Substitutions in a minibinder against a bacterial gamma-glutamylcyclotransferase family protein

The surface covered by this 67-residue minibinder ran from a short helix, through a loop, into a strand of its target, a bacterial gamma-glutamylcyclotransferase family protein. The helix offered mostly nonpolar side chains, while the loop and strand mixed valines with charged residues. All structures and binding effects described here, however plausible, were computed rather than measured.

Target sequence: MPLSLQSDQPHSHYVFVFGTLKEGFPNFERNQGVRMPGVFKTVEPYPLLLVGERYSPWLVLAAGEGHPVIGQVFCVDDVALAEMDALERITQSDGYRRLEIEVANLDSGLKQTVWVYGKPTASLLTADVRVELEGDYLLEHAALYCHRPHS

Starting binder sequence: SNLGFSASELLRIARVVVRIRKAKDAGRALDLGDLSDSDRKLMYLYLYRMRRAGLEPLFARSDIILP

Structure prediction before any mutation:
């Protein structure tokens, strides 16, 4: 039976991405990971929202609410993970939080535990929520993101 | 802080806020009388707790009609 690649790579991490960092999406060039084959969904449902003037995609850390979220899994090293943490501003009060969740490969059904960047539920209190998605961030939604100038 | 709202309650509030925005974009105020009794009660509690916390709601008073 194949051994886990993590046992051969002591600092390998798996990150689930659901928004602009996905392959084929506007911020993929910032993603330093190697894509695992296939498409994945979260085992638990989560709200997936478009927030603010930039229509930024938020996965809200309210497991059991919303829909299973569709995305991709990337294998990253410690350096790439630290860069993602900085990009997602995990030490800031208005940033994302990184935690482990379970995802399932849509083809095989195999589950694995991966990192994700999400928003704590308290963030909803002051969030300019514009759209609630049914779990899948599509290119039509990314078009709202790509077409907004910086102010 | 979540001001004592559950995750489910915060999402219900957010969904009403989306409806308020849609109405505003169409040039209308959303009549809270058109909500379910449960959601209308929740929105009243939201407005009350935001005011007590010194926080501005996610919409203007002119964006809604209180029954």
């Amino acid at each position: 039976m194949p051994l886990s690649l993590q046992s051969d790579q002591p600092h390998s991490h798996y990150v689930f991405v659901f928004g602009t960092l996905k392959e084929g999406f506007p911020n993929f060039e910032r993603n330093q990971g190697v894509r695992m084959p296939g498409v994945f969904k979260t085992v638990e449902p989560y709200p997936l929202l478009l927030v603010g003037e930039r229509y930024s995609p938020w996965l809200v850390l309210a497991a059991g609410e919303g829909h299973p979220v569709i995305g991709q899994v990337f294998c990253v090293d410690d350096v790439a993970l630290a860069e993602m943490d900085a990009l997602e501003r995990i030490t800031q009060s208005d940033g994302y939080r990184r935690l482990e969740i379970e995802v399932a490969n849509l083809d095989s059904g195999l589950k694995q535990t991966v990192w994700v960047y999400g928003k704590p539920t308290a963030s909803l209190l002051t969030a300019d929520v514009r759209v609630e998605l049914e779990g899948d961030y599509l290119l039509e939604h990314a078009a709202l993101y790509c077409h907004r100038p910086h102010s | 802080s979540n001001l004592g709202f559950s995750a489910s309650e915060l999402l219900r509030i957010a969904r009403v806020v989306v409806r308020i925005r849609k109405a505003k974009d169409a040039g209308r105020a959303l009549d809270l009388g058109d909500l379910s009794d449960s959601d209308r009660k929740l929105m009243y509690l939201y407005l009350y707790r935001m005011r007590r916390a010194g926080l501005e709601p996610l919409f203007a008073r002119s964006d809604i009609i209180l029954p």

The binder's opening loop and first helix lay along target residues T121 to E132, with target P47 and E65 to one side. Its second helix and the following loop also reached this stretch. Each round altered the incumbent, meaning the best design so far, and was judged against it.

Round 1 made the substitution R15->H in the binder's first helix, which was predicted to be severely damaging. Arginine had formed a salt bridge with target E132, whereas the shorter, mostly uncharged histidine hardly reached it. Binder V18 gained contact with target R130, and binder M50 left target L125. Losing the charge pair was the likely cost.

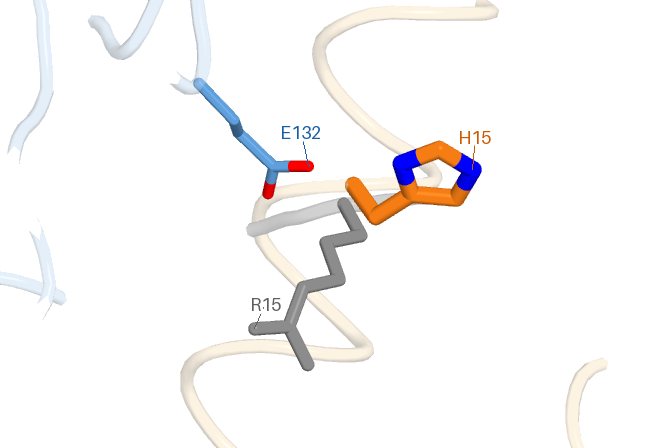
R15->H beside target E132, with the old side chain in gray, the new one in orange and the target in blue. The close-ups each come from a single predicted structure, whose polar contacts are dashed; the discussion ignores those that don't recur across predictions.

In round 2, N2->F in the opening loop was predicted to be highly damaging. Asparagine had rested against target A122. Phenylalanine kept that contact and extended to target L125, which binder Y46 now touched too. This added packing did not explain the result, and the starting design remained the incumbent.

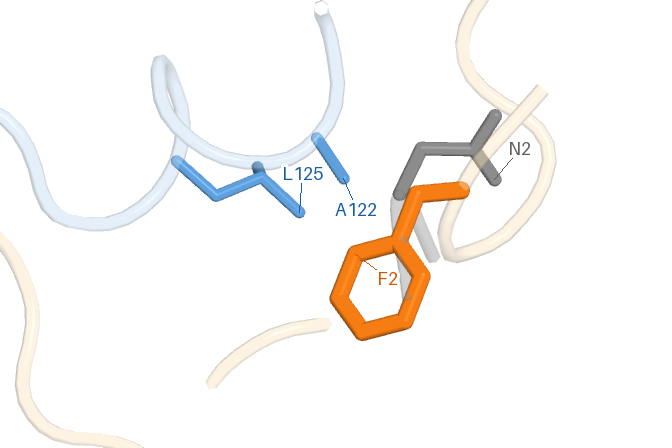
N2->F with target A122 and L125.

Round 3 combined L10->F and R15->Y in the first helix, a pair predicted to be severely damaging. Binder L10 had nestled among target T121, L124 and L125, and R15 had paired with target E132. The variant could not be placed reliably on the target, so its contacts were unknown. Crowding by an aromatic ring, loss of the positive charge, or both might have been responsible.

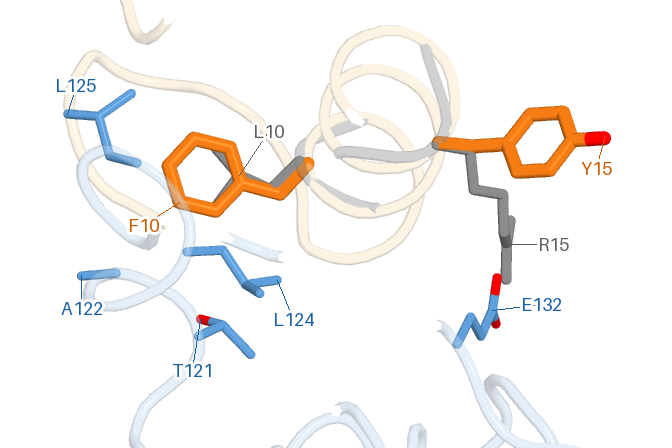
L10->F and R15->Y, laid onto the earlier design's pose, with target T121, A122, L124, L125 and E132.

R21->N, farther along the first helix, was predicted to be advantageous in round 4. Arginine had made a salt bridge with target D128, but had also lain against the like charge of target R130. Neutral asparagine instead hydrogen-bonded to the backbone of target V129. Elsewhere, binder R15 gained a salt bridge with target E65, and binder N2 eased away from target A122. Relief from repulsion plausibly outweighed the lost charge pair, and this variant became the incumbent.

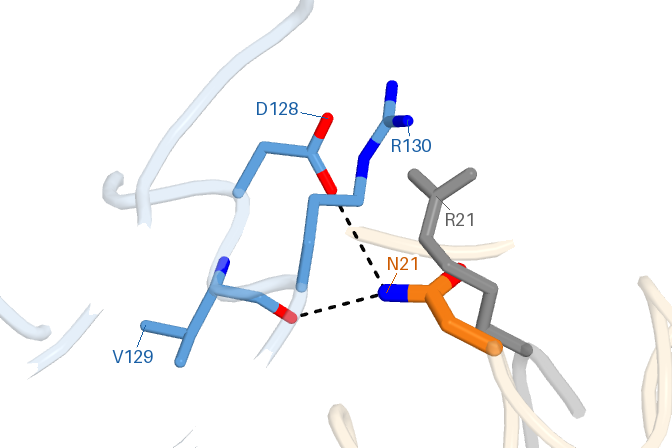
R21->N with target D128, V129 and R130.

Round 5 tried A7->L near the start of the first helix, and the substitution was predicted to be very damaging. Alanine had sat against target T121, and leucine touched target A62 as well, while binder R15 lost its bridge to target E65. The larger side chain may have kept the helix from settling closely onto the target.

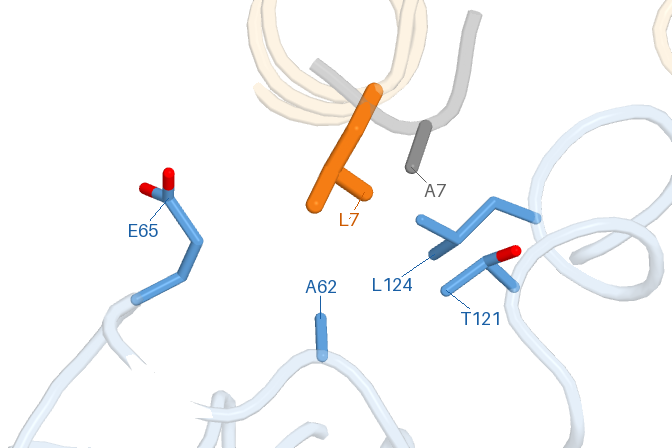
A7->L with target A62, E65, T121 and L124.

Round 6 paired S1->T at the binder's tip with N21->S in the first helix, and together they were predicted to be strongly damaging. Position 1 only brushed the target in either form, while serine 21 lost the backbone hydrogen bond to target V129. Binder N2, L10 and Y46 gained contacts, but A7 left target T121 and R15 left target E65. Serine's short reach was a plausible cause, although neither substitution was tested alone.

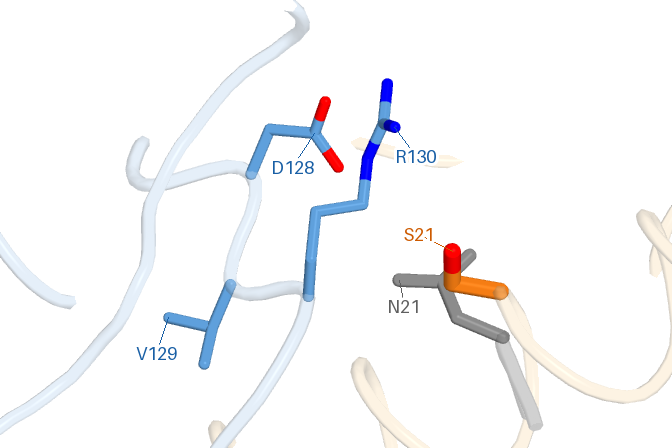
N21->S with target D128, V129 and R130.

For round 7, F5->V in the opening loop was predicted to be severely damaging. The phenylalanine ring had covered target L125, whereas valine made no lasting contact with the target. The bridge from binder R15 to target E65 also disappeared. Shielding an exposed leucine from water is generally favorable, and valine was probably too short to do it from this position.

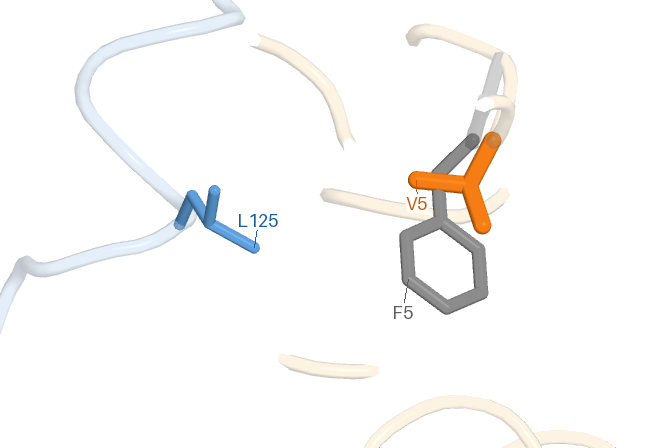
F5->V with target L125.

Round 8 introduced L11->W in the first helix, which was predicted to be damaging. Leucine had contacted target P47, E65 and L124, and tryptophan added target L49 and E132. Binder A14 also met target L124, while R15 lost its bridge to target E65. The wider footprint brought no net benefit, perhaps because the bulky ring fitted awkwardly beside the glutamates.

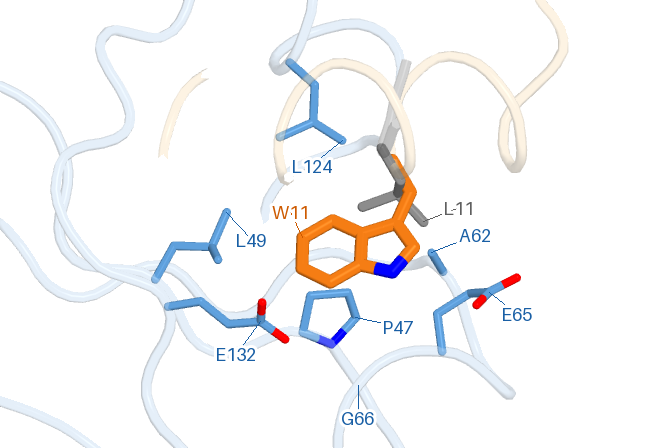
L11->W with target residues including P47, L49, E65, L124 and E132.

In round 9, S1->N was predicted to be tolerated, with essentially no change. Both serine and asparagine merely grazed target L125. An exchange of small polar residues at the end of a chain would be expected to matter little, and the incumbent kept its serine.

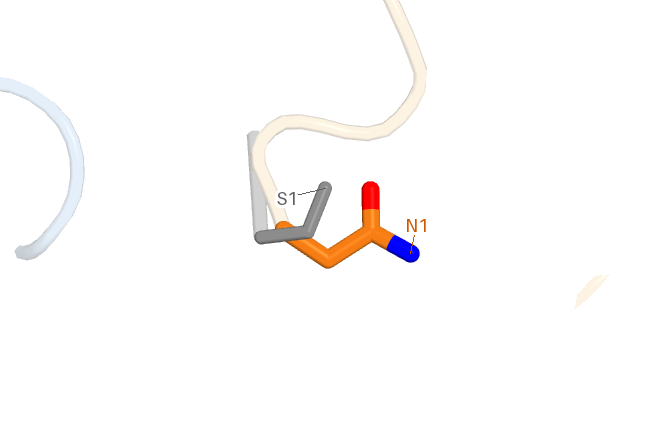
S1->N, with no target residue near enough to be drawn.

L30->F, in a binder loop, was predicted to be tolerated in round 10, leaving the design about level with the incumbent. Neither side chain held a contact with the target, so the ring presumably had nothing to add to the interface. The substitution was not carried forward.

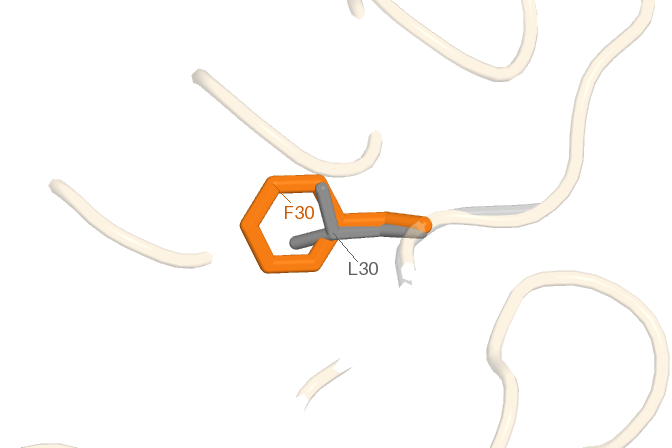
L30->F, with no target residue within drawing range.

Round 11 tested R15->K in the first helix, and it was predicted to be highly damaging. Arginine had bridged to target E65 and E132 and had also lain against the latter. Lysine retained only the salt bridge with E132. Positive charge alone thus seemed insufficient: arginine's broad, flat tip offers a reach and a hydrogen-bonding geometry that lysine cannot copy.

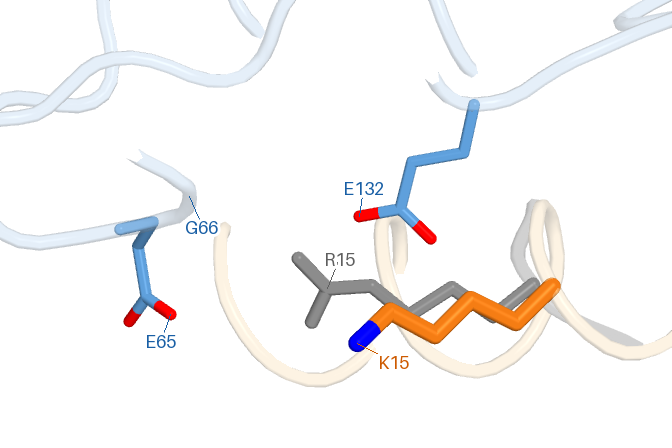
R15->K with target E65, G66 and E132.

The substitution in round 12, L10->M in the first helix, was predicted to be strongly damaging. In the incumbent, leucine had pressed against target L124 and L125. Methionine touched T121, A122 and L124 but gave up L125, and binder R15 lost target E65. A branched leucine probably matched the neighboring target leucines better than a slender, flexible chain did.

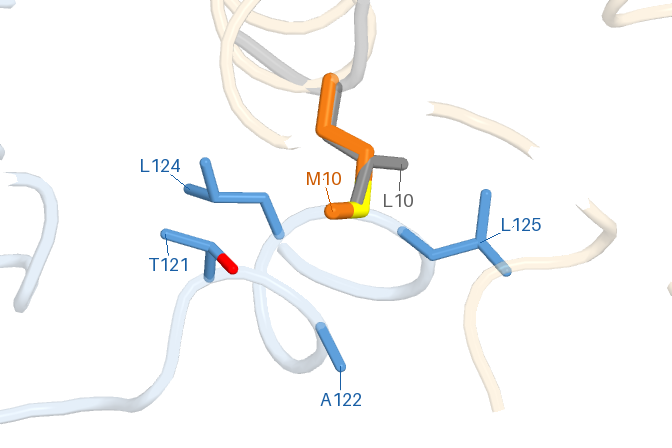
L10->M with target T121, A122, L124 and L125.

Round 13 made A7->H, which was predicted to be severely damaging. Histidine kept alanine's contact with target T121 and added a hydrogen bond to it. Binder L10 also reached T121, but R15 parted from target E65 and M50 from target L125. Since leucine had fared badly here too, size seemed a likelier problem than polarity.

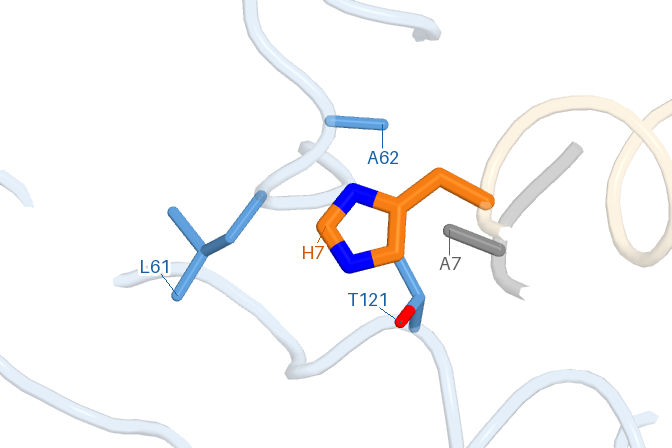
A7->H with target L61, A62 and T121.

Round 14 joined S6->T in the opening loop with L11->V in the first helix, a combination predicted to be advantageous. Position 6 had no stable target contact before or after. Valine 11 kept target P47 and E65 but released L124, which binder A14 now touched. Binder L10 gained target T121, and Y46 hydrogen-bonded to the backbone of target L125.

A smaller residue at position 11 may have let the helix settle better, consistent with the tryptophan result, but a contribution from threonine could not be excluded. Both substitutions entered the incumbent. Binder R15 lost its bridge to target E65 here as well, so that loss alone was a poor explanation for the earlier setbacks.

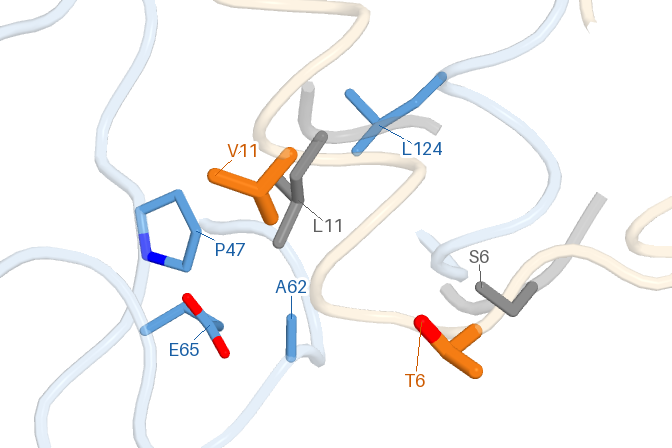
L11->V and S6->T with target P47, A62, E65 and L124.

In round 15, N2->A in the opening loop and L10->A in the first helix were together predicted to be damaging. Position 2 lost its faint contact with target A122 and L125. Alanine 10 still met target T121 and L124 but fell short of L125. This echoed the methionine result and suggested that covering L125 mattered, though the effects of the two substitutions could not be separated.

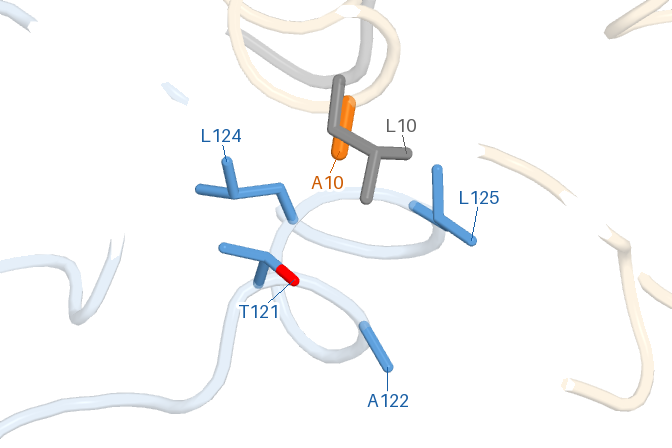
L10->A with target T121, A122, L124 and L125.

Round 16 applied R15->H to the updated incumbent, where it was predicted to be very damaging. This time histidine lay against target E132 and hydrogen-bonded to it, but the salt bridge was gone, and binder V18 lost target V131. A neutral hydrogen bond was apparently a poor replacement for arginine's charged interaction.

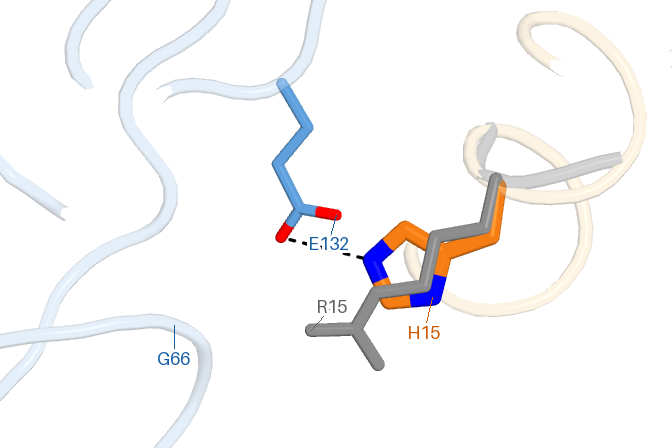
R15->H with target G66 and E132.

A14->Q accompanied R15->H in round 17, and this first-helix pair was predicted to be severely damaging. Alanine had touched only target L124. Glutamine contacted target L124 and V129 and hydrogen-bonded to the backbones of L124 and A127, while histidine again replaced the salt bridge to target E132 with a hydrogen bond. Binder N2 gained a bond to target T121, but V11 lost target P47 and V18 lost target R130 and V131. Removing arginine could have accounted for the outcome, leaving glutamine's own effect unknown.

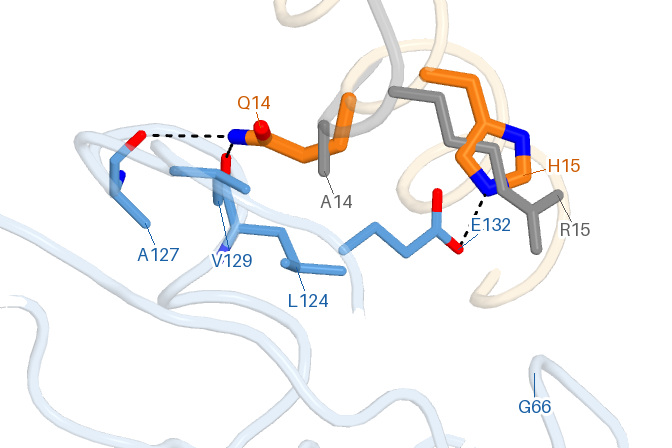
A14->Q and R15->H with target G66, L124, A127, V129 and E132.

Round 18 placed L58->S in the loop after the second helix, and it was predicted to be strongly advantageous. Leucine had lain across target T126, A127 and D128. Serine stayed against D128 and hydrogen-bonded to the backbone of A127. Binder N2 also gained a hydrogen bond to target T121, while A14 left target L124. A small hydroxyl-bearing residue probably suited this polar edge better than a greasy one, and the variant became the incumbent.

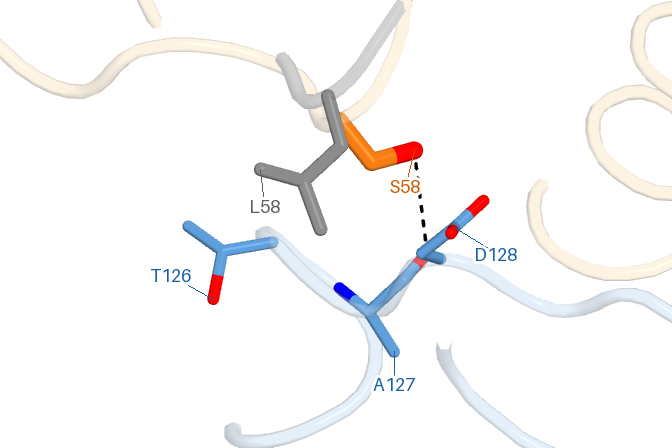
L58->S with target T126, A127 and D128.

In round 19, V18->A and N21->Y in the first helix were predicted to be tolerated, with no clear gain or loss. Alanine 18 kept target V129 but lost R130 and V131. Tyrosine 21 rested on target D128 and R130, giving up asparagine's hydrogen bonds to D128 and the V129 backbone, and binder A14 regained target L124. Packing by the ring may have offset the losses, so those hydrogen bonds did not seem indispensable. Neither substitution was kept.

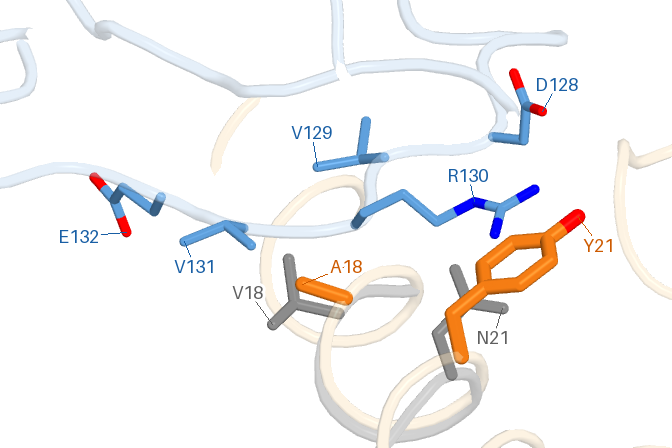
V18->A and N21->Y with target D128, V129, R130, V131 and E132.

The best design overall came from round 18 and carried S6->T, L11->V, R21->N and L58->S. It was predicted to be far better than the start, and its interface was modelled with confidence.

Final binder sequence: SNLGFTASELVRIARVVVRINKAKDAGRALDLGDLSDSDRKLMYLYLYRMRRAGLEPSFARSDIILP

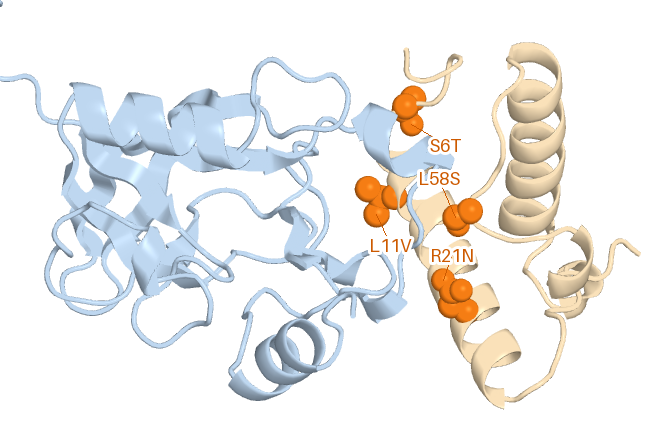
The whole final complex, with the target in pale blue, the binder in pale orange and the side chains that differ from the start as orange spheres.

Taken together, the predictions favored a nonpolar cover over target L125, supplied by binder L3, F5, L10, Y46 and M50. Phenylalanine was preferred at position 5 and leucine at position 10, and their replacements fared poorly whenever they lost touch with L125. Arginine at binder position 15, paired with target E132, was the other apparent anchor, for which neither lysine nor histidine could stand in. Binder V17 and V18 lay over target V129.

Along target A127 to R130, the predictions favored a small polar residue at binder position 58 that could bond to the backbone. At position 21 they favored an uncharged side chain long enough to reach the target, with asparagine retained and tyrosine tolerated alongside V18->A. They argued against a positive charge beside target R130, phenylalanine at binder position 2, and added bulk at positions 7 and 11, where the best design carried alanine and valine.